Biochemist: The target is the 30S ribosomal protein S24e from a Euryarchaeota archaeon, or possibly one domain of it.

Its sequence is: MEVIERKENPMLDRVELQFRWDHPDSPTPSLTQMVEATAKAEPGSKKNLIFVKNVNTRFGMARTSGVAIVYGSEESASIEPRYVVERHKAAANSEPEAAVKPPEPPAKPPEAEDQDEEGGGD

The starting minibinder, 85 residues long, is: GLSPEEREARMLERMEKFIDAMLKRLNRIAAIPKSQRSLRERQMYVLYRLAFKFLGKYGDEMTLKMKRDFLRNFRMESERVMRNQ

What is the site like?

Structural biologist: All structures and effects here come from structure prediction, with no binding measurements behind them. The target offers a hydrophobic patch of Pro10, Met11 and Leu12 on a loop and Ile79 on a helix, bordered by Asn9, Arg14, Lys53, Glu75 and the stretch from Glu80 to Tyr83. The binder meets it with helices 2 and 3.

Biochemist: The first trial makes V46A and L47F in helix 2 and F74M in helix 3. What happens?

Structural biologist: The predicted effect is strongly negative. Originally, Val46 rests on the target's Glu75 and Ile79, Leu47 grazes the patch, and Phe74 lies against its Met11. The variant cannot be placed reliably, so disrupted packing is only an inference.

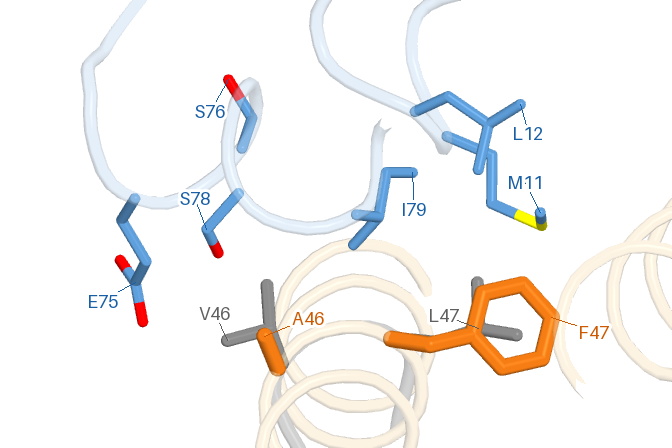
V46A and L47F near target Met11, Leu12, Glu75 and Ile79, with old side chains gray, new ones orange and target residues blue. Only one of the repeated predictions is pictured each time, with dashes for its possible hydrogen bonds; only those that persist from model to model count as bonds in the text.

Biochemist: Back on the starting design, what about L47M with F70Y in helix 3?

Structural biologist: The pair is predicted to impair binding severely, leaving no dependable pose. Phe70 sits against the target's Met11, where an added hydroxyl may be unwelcome, but the flexible methionine at binder position 47 could also be responsible.

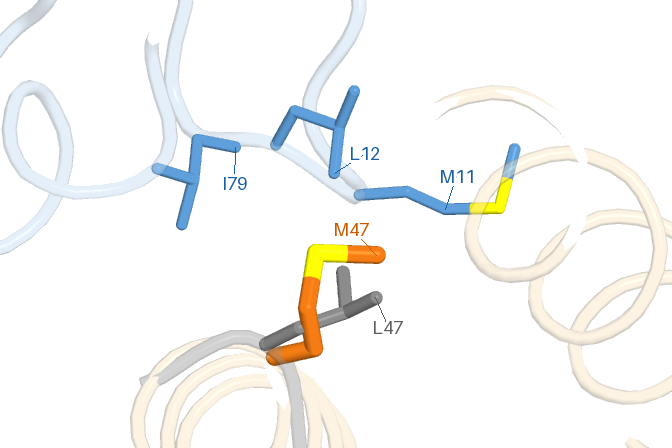
L47M beside target Met11, Leu12 and Ile79.

Biochemist: And Q43K in helix 2 with E77Q in helix 3?

Structural biologist: That variant is predicted to bind far worse. Gln43 hydrogen-bonds to the target backbone at Ser78 and Glu80 and touches Ile79; lysine keeps the Glu80 bond but merely leans on Ser78. Gln77 loses the salt bridge to target Arg14. The binder also shifts, and its Asn73 loses a hydrogen bond to target Asn9.

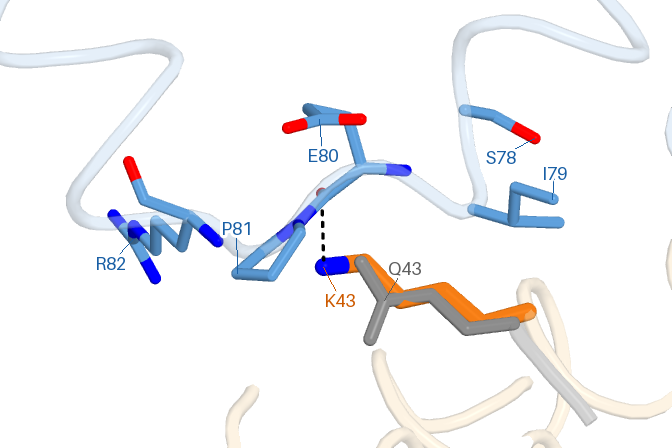
Q43K with the target stretch from Ser78 to Arg82.

Biochemist: What does E61K do, in a binder loop?

Structural biologist: It is predicted to be harmless, with no real gain. The pose moves, but neither side chain holds a contact with the target. The starting design remains the running best.

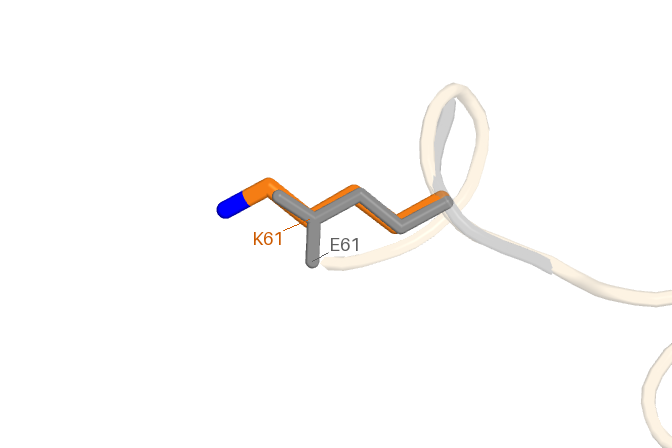
E61K, with no target residue near enough to draw.

Biochemist: How about L50K in helix 2 and R80Y in helix 3?

Structural biologist: They are predicted to be very harmful. Leu50 nestles among the target's Leu12, Ser76 and Ile79, while Arg80 touches its Pro81, close to the like charges of Arg14 and Lys53. Burying lysine in the patch is plausibly costly, though there is no trustworthy pose to inspect.

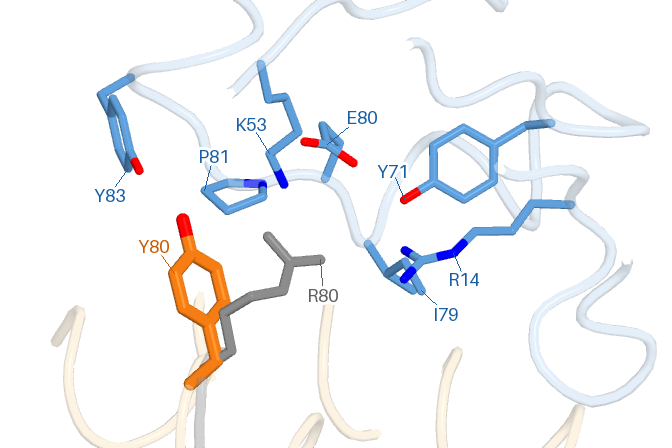
R80Y among target residues including Arg14, Lys53, Pro81 and Tyr83.

Biochemist: What about E77A alone?

Structural biologist: It is predicted to improve binding, and becomes the running best. Alanine keeps the contact with target Leu12 and gives up the salt bridge to Arg14, and the pose shifts. Perhaps a small nonpolar side chain settles beside that leucine more comfortably than a charged one.

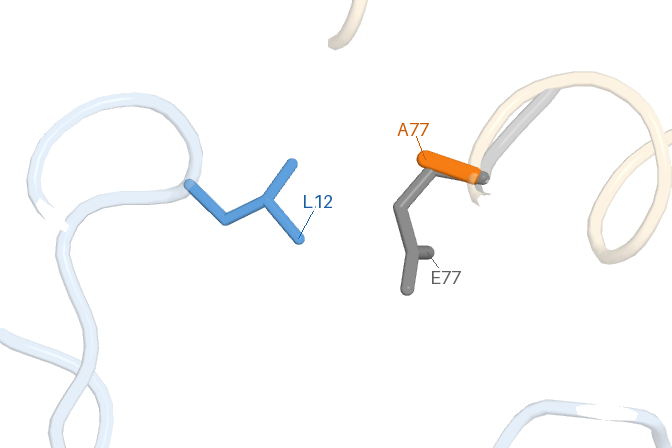
E77A next to target Leu12.

Biochemist: With Ala77 in place, what comes of R49K and K53R in helix 2, plus N73S in helix 3?

Structural biologist: The predicted effect is negative. Lys49 preserves the salt bridge that Arg49 makes with target Glu75, and Arg53 adds one that the binder's Lys53 lacks. Ser73, however, only brushes target Asn9 and Met11, losing asparagine's hydrogen bond and packing. That loss may outweigh the new bridge.

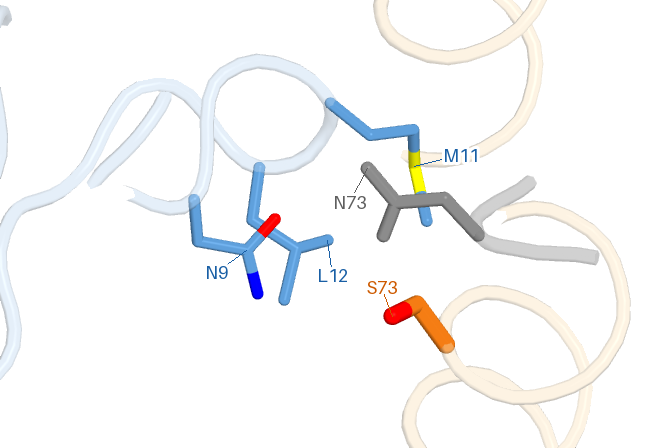
N73S near target Asn9, Met11 and Leu12.

Biochemist: And F70I, R80G and R83K, all in helix 3?

Structural biologist: This design is predicted to bind much worse. Ile70 still reaches target Met11, but Gly80 scarcely meets Pro81, and binder Asn73 loses its bond to Asn9. Binder position 83 has no lasting contact either way. Glycine may also loosen the helix.

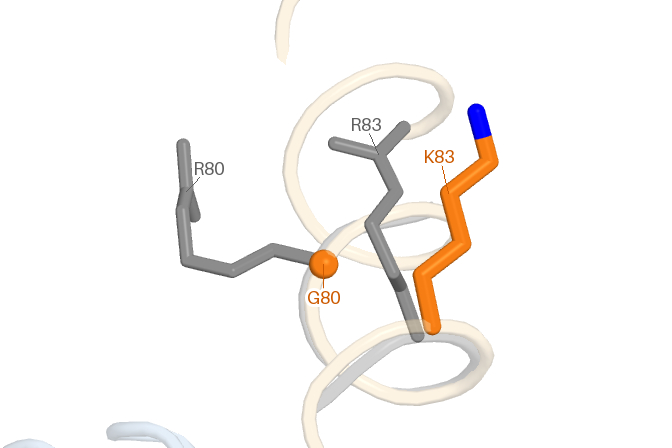
R80G and R83K, with no target residue close enough to show.

Biochemist: What about F54W in helix 2 with R80A?

Structural biologist: Together they are predicted to impair binding greatly. Phe54 covers the target's Pro10 and Met11. Tryptophan might crowd that loop, or alanine might fall short of Pro81, but no convincing complex emerges to tell us.

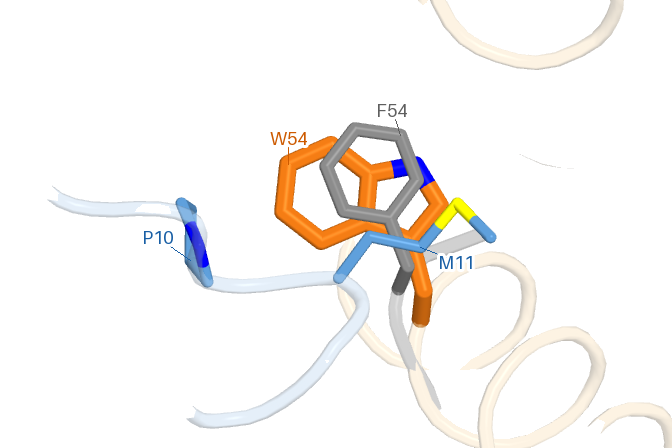
F54W beside target Pro10 and Met11.

Biochemist: Suppose K53R and N73S come with R80Q?

Structural biologist: That combination is predicted to be helpful, and is carried forward. Arg53 gains a salt bridge to target Glu75, and Ser73 keeps the hydrogen bond to Asn9, though not the Met11 packing. Gln80 still lies on Pro81 without putting a positive charge near target Arg14. Less repulsion is a reasonable explanation, but this design also retains Arg49, unlike the earlier trial with K53R and N73S, so R80Q cannot take sole credit.

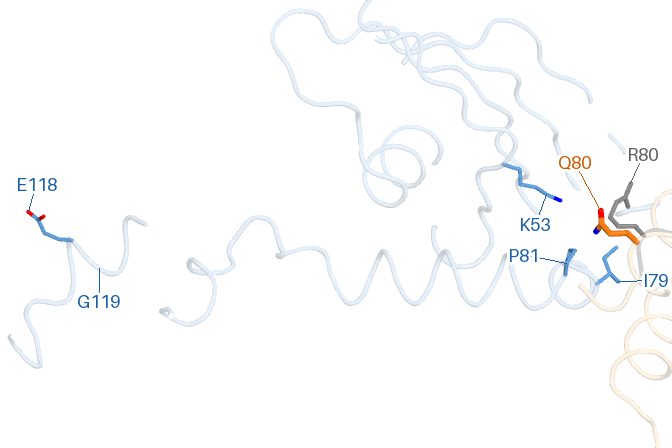
R80Q with target residues including Lys53, Ile79 and Pro81.

Biochemist: From there, what does L39F in helix 2 do?

Structural biologist: It is predicted to be harmful. Both leucine and phenylalanine lie against target Arg82, so the contacts do not explain the decline.

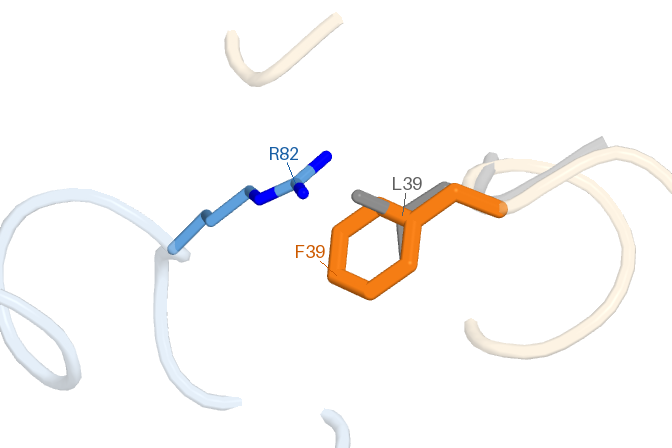
L39F beside target Arg82.

Biochemist: And L47I, S73W and Q80L?

Structural biologist: The predicted effect is sharply negative, and the binder's placement becomes uncertain. Tryptophan may be too bulky where serine bonds to target Asn9. Yet the trial also alters the light contact with Leu12 and Ile79 and removes the polar amide beside Pro81, so the cause stays open.

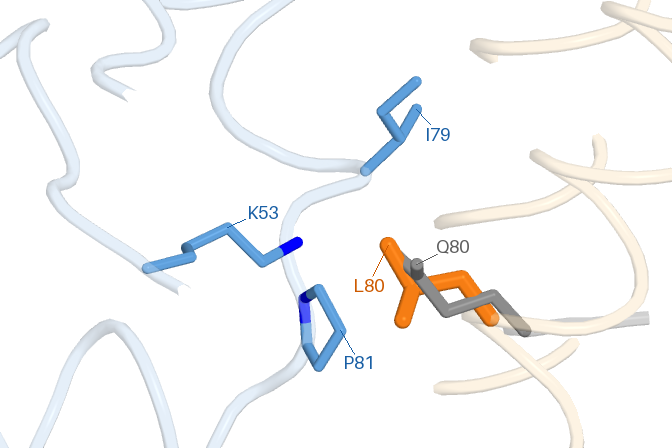
Q80L near target Lys53, Ile79 and Pro81.

Biochemist: What about L50F and F74L, with Q85N at the binder's tail?

Structural biologist: These are predicted to impair binding badly, with no credible pose. Phenylalanine could overfill Leu50's space between target Leu12 and Ile79. The smaller Leu74 and Asn85 might also lose their predecessors' contacts with target Met11 and Tyr83, respectively.

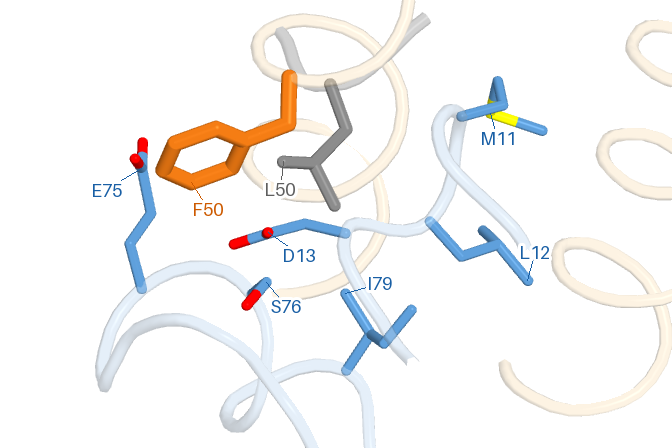
L50F among target residues including Leu12, Ser76 and Ile79.

Biochemist: How do L50I, R53E and F70E fare?

Structural biologist: The variant is predicted to bind far worse. It has no reliable pose, but chemistry suggests reasons: Glu53 would face target Glu75 with a like charge, and Glu70 would replace a ring with a charge against Met11. Isoleucine also reshapes the packing at binder position 50.

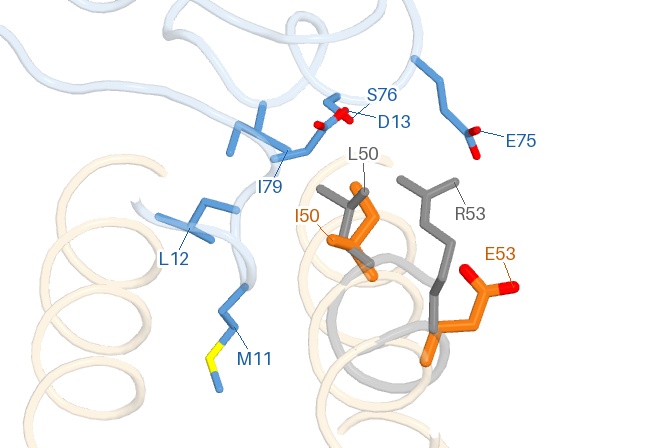
L50I and R53E near target Leu12, Glu75, Ser76 and Ile79.

Biochemist: What happens with L26K in helix 1 together with E61K?

Structural biologist: The predicted effect is positive, and both join the running best. Neither position engages the target steadily, before or after, so the contacts offer no explanation. E61K alone is neutral in the starting design, which hints at L26K, but the background differs here.

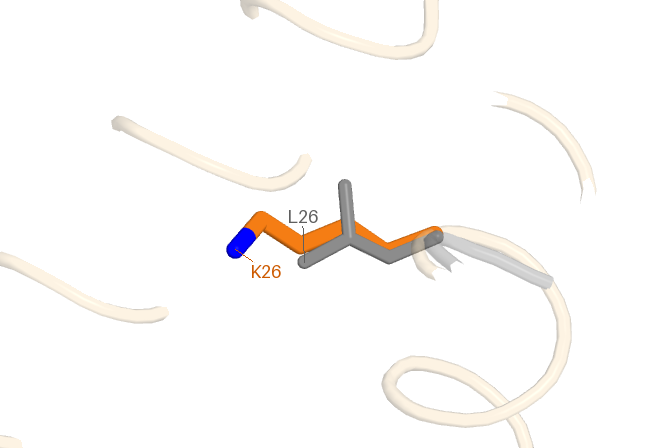
L26K, with no target residue within drawing range.

Biochemist: And L47V on that design?

Structural biologist: It is predicted to be harmless but no better, so Leu47 stays. Leucine skims target Leu12 and Ile79, whereas valine sits against Ile79 and binder Ala51 gains contact with Met11. The extra packing brings no evident benefit.

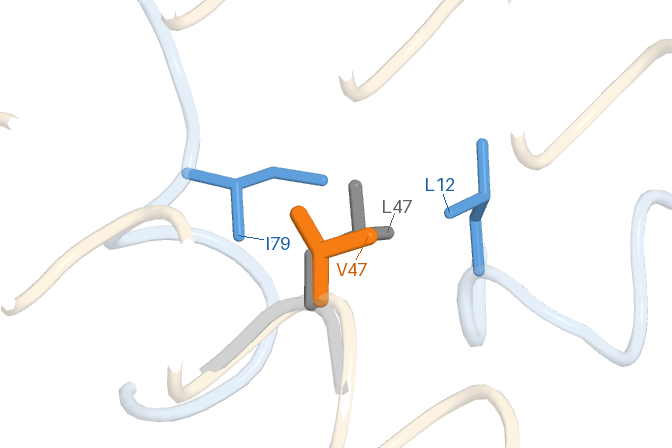
L47V beside target Leu12 and Ile79.

Biochemist: What about F54Y, with R75N in helix 3?

Structural biologist: The predicted effect is neutral, and neither is kept. Tyrosine covers target Pro10 and Met11 as phenylalanine does, suggesting room for the hydroxyl. Binder position 75 has no persistent contact with either side chain.

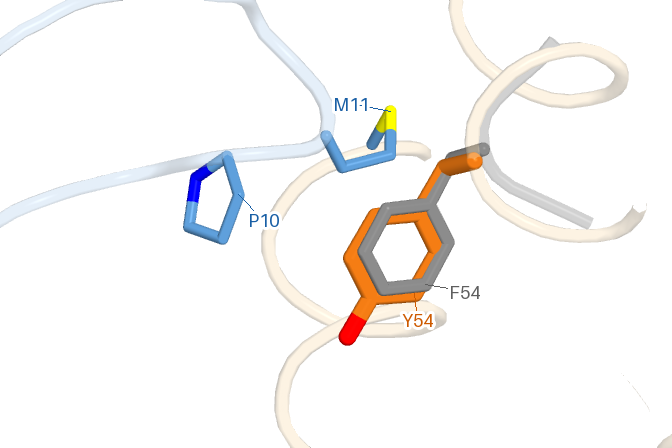
F54Y next to target Pro10 and Met11.

Biochemist: Which design is best overall?

Structural biologist: The one carrying L26K, K53R, E61K, N73S, E77A and R80Q. It is predicted to bind far better than the start, with a confidently modelled interface.

Its sequence is: GLSPEEREARMLERMEKFIDAMLKRKNRIAAIPKSQRSLRERQMYVLYRLAFRFLGKYGDKMTLKMKRDFLRSFRMASEQVMRNQ

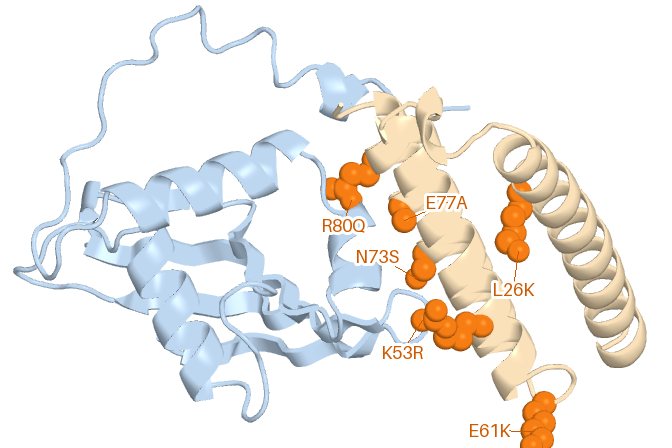
The whole final complex, with the target pale blue, the binder pale orange and side chains that differ from the start as orange spheres.

Biochemist: So what does this target want from a binder?

Structural biologist: The predictions favor a closely fitted hydrophobic center: binder Val46 and Leu50 over target Ile79, and aromatic rings at 54, 70 and 74 around target Met11, with tyrosine tolerated at 54. Beside target Leu12, they prefer alanine to glutamate at 77, even at the cost of a salt bridge.

Around that center, they favor binder Gln43 bonding to the target backbone, arginines at 49 and 53 facing Glu75, a small hydrogen-bonding residue at 73 for Asn9, and neutral Gln80 on Pro81. Binder Leu39 and Asn84 cover target Arg82 and Tyr83. Lysines at binder positions 26 and 61 are favored as a pair, for reasons unknown.

They disfavor phenylalanine at 39, and combinations that put charge at 50 or 70, lysine at 43, glutamate at 53, much greater bulk at 50, 54 or 73, or a tiny residue at 80. Because those mutations come in groups, each individual warning is tentative.